A tyrosine on the face of a helix, close to the edge of a β-sheet, marks this site on outer membrane protein A from Pseudomonas. The binder is an 84-residue minibinder. Nothing here is measured in a laboratory: structures and outcomes are all computed.

Target sequence: MSTPDIGKIIIAGHADQLGDPQGNMQVSRQRAQTIKTYLVGKGVPGELVEAIGEGSTRPLVKCDMQQPRARLIQCLEPNRRVEIEVRALN

Starting binder: DKFIRITEAIAELFDELPFDDESDPDVPIFVVRFADENGNKAEFTFYFDKDNEGKSATYREYRREARRRVRRIFRAFERAAKAQ

The two are predicted to dock like this:
């Protein structure tokens, strides 16, 4: 066997801390599902792909919540993300 | 081959990003992580810039580099698997 087997692809959607927790969860799920739908449409087996919404519970950056809102929105940008984890088996 | 198909699907994501202003006006950044059972890991981050879509040669090259990076990472994992 000369190529690695891809055992799992985990797509985790994330939102920033602005807005309410349920809305953040919905946005994060939708981000992950959008990428899953794309990959499946390209021929990736759907059973390998899991789409998860994490809401705002796993921030990459911490920002001063007292700064002006426009600056805060820019500071929080890295938390508005999709993470795609590809796990290969050997 | 499933490995090749998955590689190309992920690489093409950065040319055909499936978000727009109507579906997600705050187009998310992308963090791509790769790992195998031997402890090999790779990661990169991509920033999508809708305002420069189709307007900047620099941004088009940025997307092409993201595709090349995905392929480079998968080839490195393939080489590591063959060494087993």
């Amino acid at each position: 066997m000369s190529t690695p087997d891809i055992g799992k692809i985990i797509i985790a959607g994330h939102a920033d801390q602005l807005g309410d927790p349920q809305g953040n969860m919905q946005v994060s799920r939708q981000r992950a599902q959008t990428i899953k739908t794309y990959l499946v449409g390209k021929g990736v087996p759907g059973e390998l792909v899991e789409a998860i919404g994490e809401g705002s519970t796993r921030p990459l950056v911490k920002c001063d919540m007292q700064q002006p809102r426009a600056r805060l929105i820019q500071c929080l940008e890295p938390n508005r993300r999709v993470e795609i984890e590809v796990r290969a088996l050997n | 081959d499933k490995f090749i198909r998955i590689t190309e699907a992920i690489a093409e994501l950065f040319d055909e990003l499936p978000f727009d202003d109507e579906s997600d006006p705050d187009v998310p950044i992308f963090v791509v992580r790769f790992a195998d059972e031997n402890g090999n890991k790779a990661e990169f981050t991509f920033y999508f810039d809708k305002d420069n879509e189709g307007k900047s040669a620099t941004y088009r090259e940025y997307r092409r580099e993201a595709r090349r990076r995905v392929r480079r990472i998968f080839r490195a994992f393939e080489r590591a698997a063959k060494a087993q």

Each mutant is compared with the baseline, the best design so far. Changes are always in the binder, and the partners they touch belong to the target.

## Mutant 1

E16V/R33K/E37R alters loop residue Glu16, which bonds to target Tyr38 and Lys42; strand residue Arg33, which pairs with Glu83; and loop residue Glu37, beside Leu89 and Asn90. The changes leave predicted binding about level, and the baseline stands. Lys33 keeps the salt bridge, while Val16 only packs on Tyr38, suggesting that Glu16's polar bonds are dispensable.

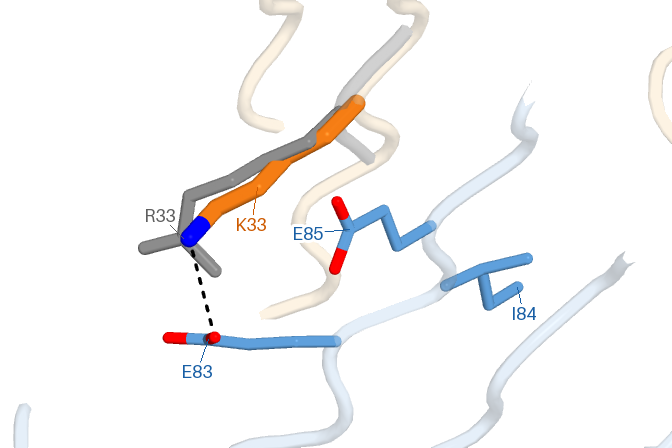
R33K beside target Glu83, Ile84 and Glu85, with the old side chain gray, the new one orange and target residues blue. Here and below, any dashes link polar atoms that lie close in one sampled model; the description keeps to bonds found in a majority of the models.

## Mutant 2

F19D/I29Y/A35Y replaces Phe19, a loop residue lying on target Arg31, Thr34 and Ile35, along with strand residues Ile29, against Glu77 and Pro78, and Ala35, backbone-bonded to Val86 and Ala88. Predicted binding drops sharply. Asp19 makes no steady contact, and Tyr29 loses the backbone bond to Arg80. Removing a hydrophobic ring from the target helix is a plausible cause.

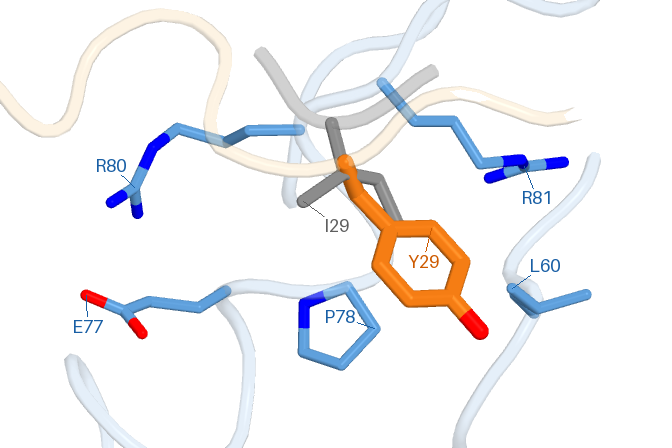
I29Y near target Glu77, Pro78, Arg80 and Arg81.

## Mutant 3

R33D/E37Q/K82N changes Glu83's binder partner Arg33, the loop's Glu37, and Lys82, which touches target Ser2 from the second helix. Against the baseline, it ranks far lower for predicted binding. Asp33 keeps its backbone bonds but places a negative charge near Glu83. Since lysine is tolerated here, repulsion is the likely explanation.

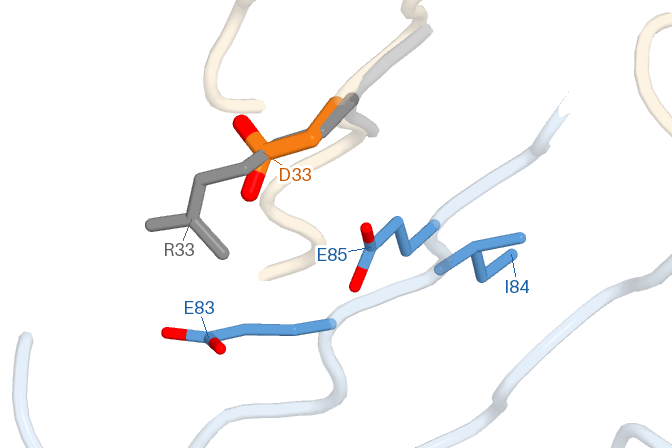
R33D beside target Glu83, Ile84 and Glu85.

## Mutant 4

K2R/P18Y/P28A alters the first helix's Lys2, paired with target Asp5, and two loop prolines: Pro18 on Thr34, Ile35 and Tyr38, and Pro28 on Arg31, Arg81 and Val82. With these changes, the modelled interaction is severely undermined. No reliable bound arrangement emerges, so contacts cannot identify the cause.

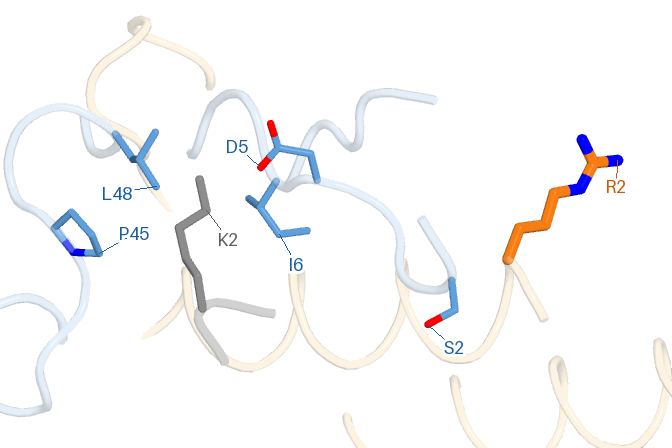
K2R near target Asp5, Ile6 and Leu48, with the mutant laid onto the earlier design's pose.

## Mutant 5

P28A/A81V/K82R changes Pro28 again, now with second-helix residues Ala81 and Lys82, which touch target Pro4 and Ser2. The predicted verdict is better, and this becomes the baseline. Ala28 forms a backbone hydrogen bond with Arg80, Val81 packs on Pro4, and Arg82 bonds to Ser2's backbone. Alanine has the amide hydrogen that proline lacks and may extend the strand pairing, though its contribution is not isolated.

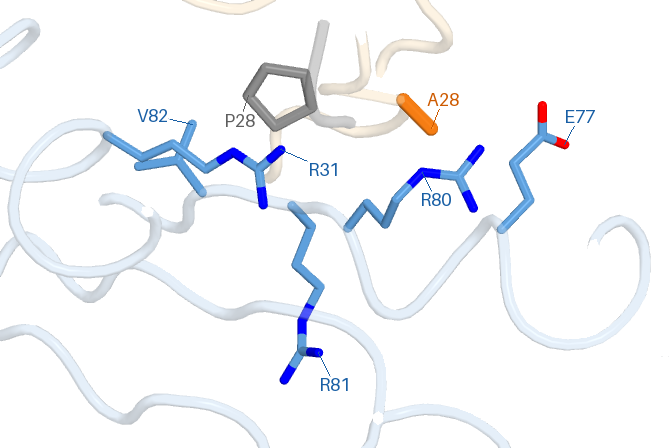
P28A among target Arg31, Glu77, Arg80, Arg81 and Val82.

## Mutant 6

F19Y/V27T/E37R alters three loop residues: Phe19 on the target helix and Val82, Val27 on Arg31 and Arg81, and Glu37, which grazes the target's C-terminus. The combination weakens predicted binding. Tyr19 and Thr27 both hydrogen-bond to Arg31, but Tyr19 leaves Val82. Hydroxyl groups may be a poor exchange for nonpolar packing here.

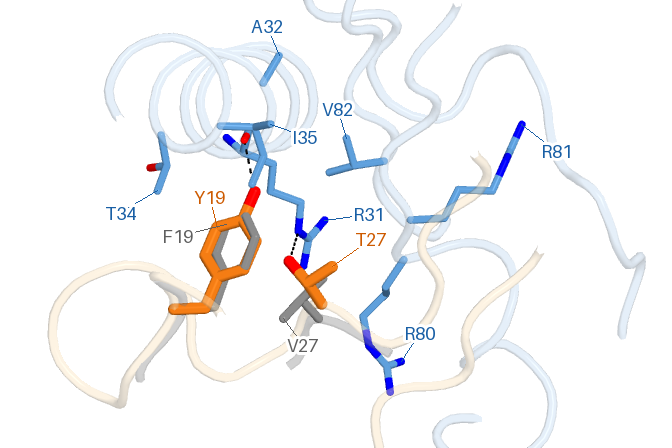
F19Y and V27T around target Arg31, Thr34, Ile35 and Arg81.

## Mutant 7

I29Y/F34L/E37A replaces strand residues Ile29, on target Pro78 and Arg81, and Phe34, on Val86, plus the loosely engaged Glu37. Predicted binding rises, making this the baseline. Tyr29 packs on Glu77 and Pro78, Leu34 hardly reaches Val86, and Ala37 gains a backbone bond with Asn90. Longer backbone pairing may help, and I29Y alone seems unlikely to explain mutant 2.

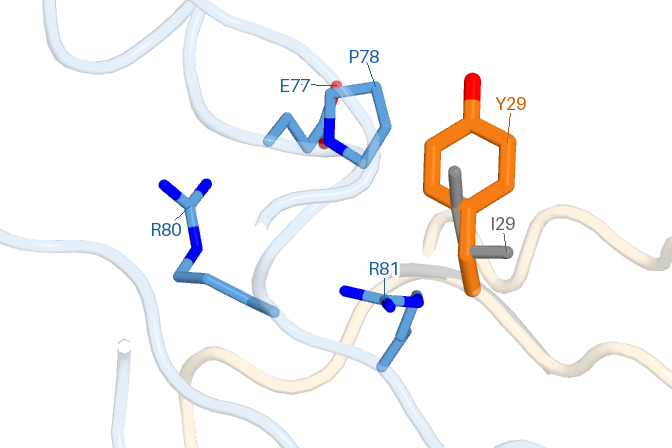
I29Y beside target Glu77, Pro78, Arg80 and Arg81.

## Mutant 8

F3I/I10P/V31A changes first-helix residues Phe3, on target Pro4 and Ile6, and Ile10, on Leu39, along with strand residue Val31, on Glu83. It ranks far below the baseline for predicted binding, with no dependable docking geometry. Proline may break the helix, although both other changes also remove hydrophobic bulk.

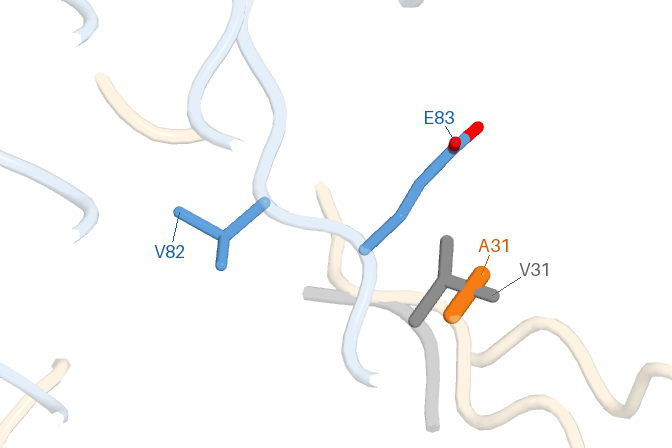
V31A beside target Val82 and Glu83.

## Mutant 9

L17V/V27F/V31I alters loop residues Leu17, which has no stable partner, and Val27, on target Arg31, plus the strand's Val31. The modelled interaction suffers. Phe27 adds packing on Arg81 and Val82, and Ile31 keeps valine's contacts, so the contacts do not explain the decline.

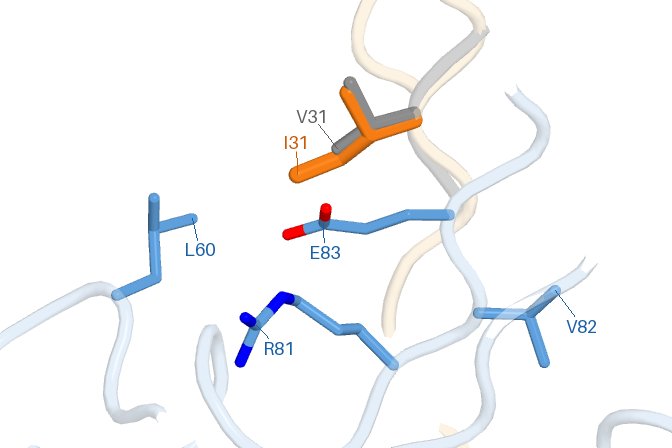
V31I near target Leu60, Arg81, Val82 and Glu83.

## Mutant 10

A9L/D26A/A35V changes the first helix's Ala9, which brushes target Lys42 and its neighbors; the loop's Asp26, hydrogen-bonded to Arg80; and the strand's Ala35. The predicted call is far worse. Leu9 packs on Lys42 and Val35 on Glu85, while Ala26 loses the Arg80 bond. That loss or crowding by the larger side chains could be responsible.

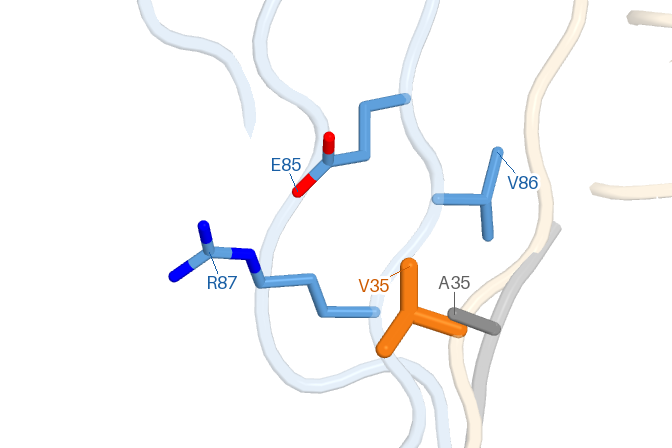
A35V beside target Glu85, Val86 and Arg87.

## Mutant 11

K2T/Y29F/R33K replaces Lys2, which meets target Asp5, Ile6 and Leu48; Tyr29, on Glu77 and Pro78; and Arg33, paired with Glu83. Predicted binding is essentially unchanged, and the baseline stays. Phe29 retains its backbone bonds and Lys33 the salt bridge. Thr2 loses the Asp5 pairing, which therefore appears optional.

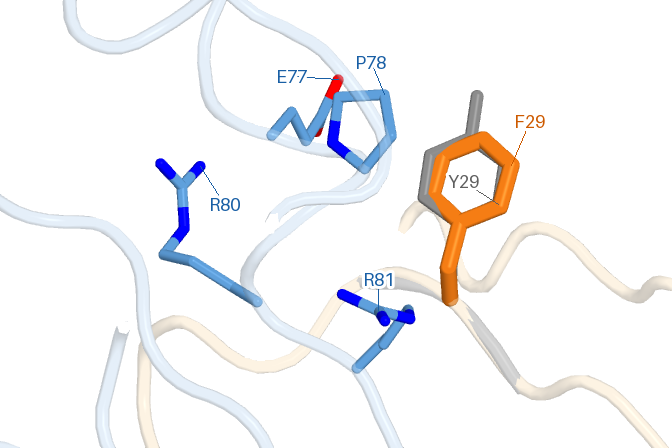
Y29F beside target Glu77, Pro78, Arg80 and Arg81.

## Mutant 12

F19V/L34M/F74Y alters Phe19 on the target helix, plus strand residue Leu34 and second-helix residue Phe74, both just reaching Val86. Predicted binding falls steeply. Met34 packs on Val86, but Val19 and Tyr74 have no steady partners. Valine is probably too short to cover Phe19's patch.

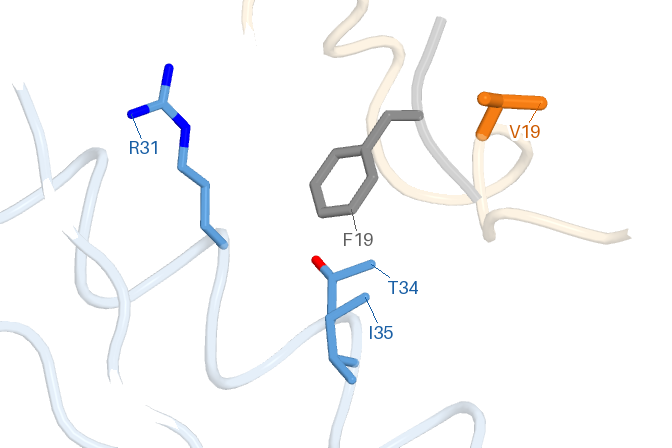
F19V beside target Arg31, Thr34 and Ile35.

## Mutant 13

A9R/D24S/N38H changes Ala9 and two loop residues: Asp24, salt-bridged to target Arg31, and Asn38, at the fringe of Asn90. It ranks far lower than the baseline for predicted binding. Arg9 packs on Lys42 and Val44, His38 touches Asn90, and Ser24 disengages. The lost salt bridge and a bulky cation beside Lys42 are both plausible causes.

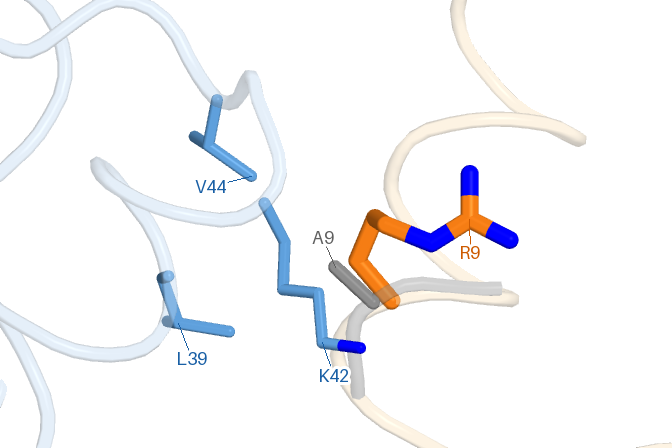
A9R near target Leu39, Lys42 and Val44.

## Mutant 14

K2R/F19I/V81L revisits Lys2, paired with target Asp5; Phe19, on the target helix; and Val81, on Pro4. Together they undermine the predicted interaction. Arg2 keeps the salt bridge but leaves Leu48, Leu81 also reaches Asn90, and Ile19 retains phenylalanine's partners. Contacts explain little, though a branched chain may fit less well than a flat ring.

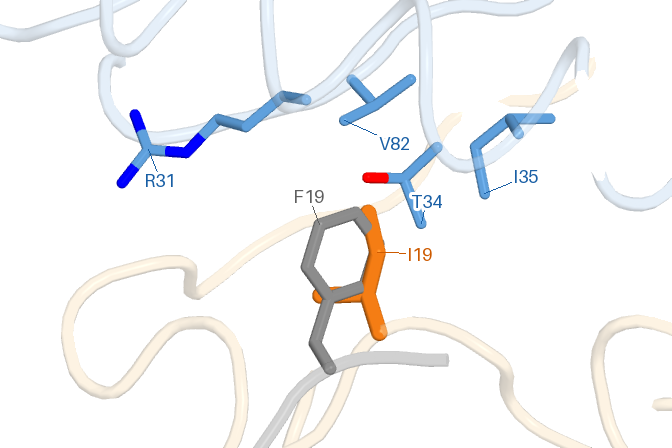
F19I among target Arg31, Thr34, Ile35 and Val82.

## Mutant 15

I6L/Y29Q/F30L replaces the binder's first-helix Ile6, on target Ile6, Ile9 and Val44, and strand residues Tyr29, on Glu77 and Pro78, and Phe30, on Val82. The prediction shows no real difference, so the baseline remains. Both leucines preserve hydrophobic packing, and Gln29 keeps the backbone bonds, which seem to matter more than a ring at that position.

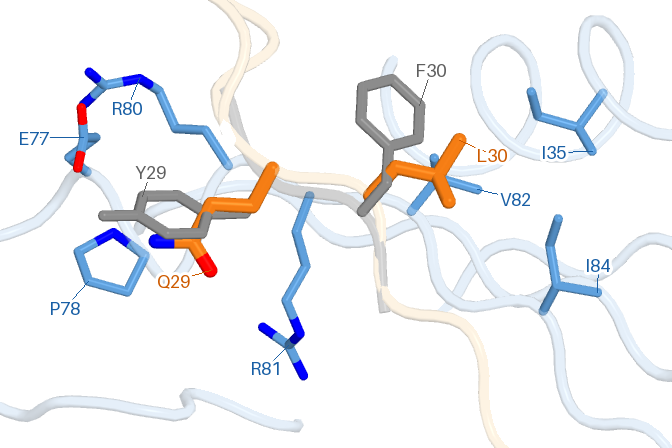
Y29Q and F30L near target Pro78, Arg80, Val82 and Ile84.

## Mutant 16

F3L/E12L/V31W alters first-helix residues Phe3, on target Pro4 and Ile6, and Glu12, hydrogen-bonded to Tyr38, plus Val31, on Glu83. The changes greatly weaken predicted binding. Leu12 keeps its bond and Trp31 reaches Leu60, but Leu3 loses Pro4. Reduced packing on the target's N-terminus or an oversized tryptophan may be the cause.

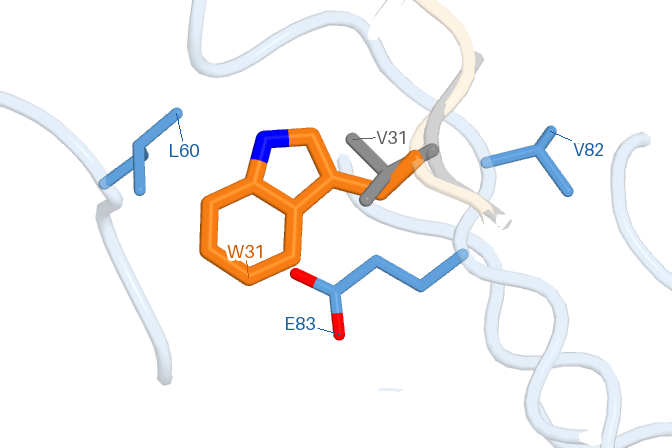
V31W near target Leu60, Val82 and Glu83.

## The resulting design

The overall best is mutant 7, which carries P28A/I29Y/F34L/E37A/A81V/K82R. Its predicted binding is far better than the starting binder's, and its interface is modelled with confidence.

Final binder: DKFIRITEAIAELFDELPFDDESDPDVAYFVVRLADANGNKAEFTFYFDKDNEGKSATYREYRREARRRVRRIFRAFERAVRAQ

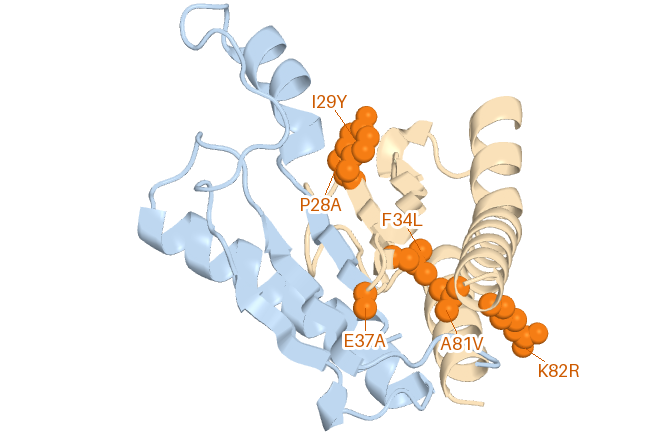
The final complex, with the target pale blue, the binder pale orange and side chains that differ from the start as orange spheres.

## What the target wants

The predictions favor a binder whose residues 28 to 37 pair through the backbone with the target's edge, from Arg80 to Asn90. The best design has alanine at both ends of this stretch, valine at 31 and alanine at 35. Position 33 suits arginine or lysine opposite target Glu83, while 29 accepts varied side chains.

Against the target helix, they favor binder Phe19 on Arg31, Thr34 and Ile35, with Asp24 pairing with Arg31 and Leu13 and Pro18 packing on Tyr38. Near the target's N-terminus, the favored binder has Phe3, Val81 and Arg82, with isoleucine or leucine at 6.

Changes to avoid are an acid at 33, proline within the first helix, larger residues at 9 or 35, and replacement of Phe3, Phe19, Val27 or Val31. Because every mutant combines several changes, these preferences remain inferences.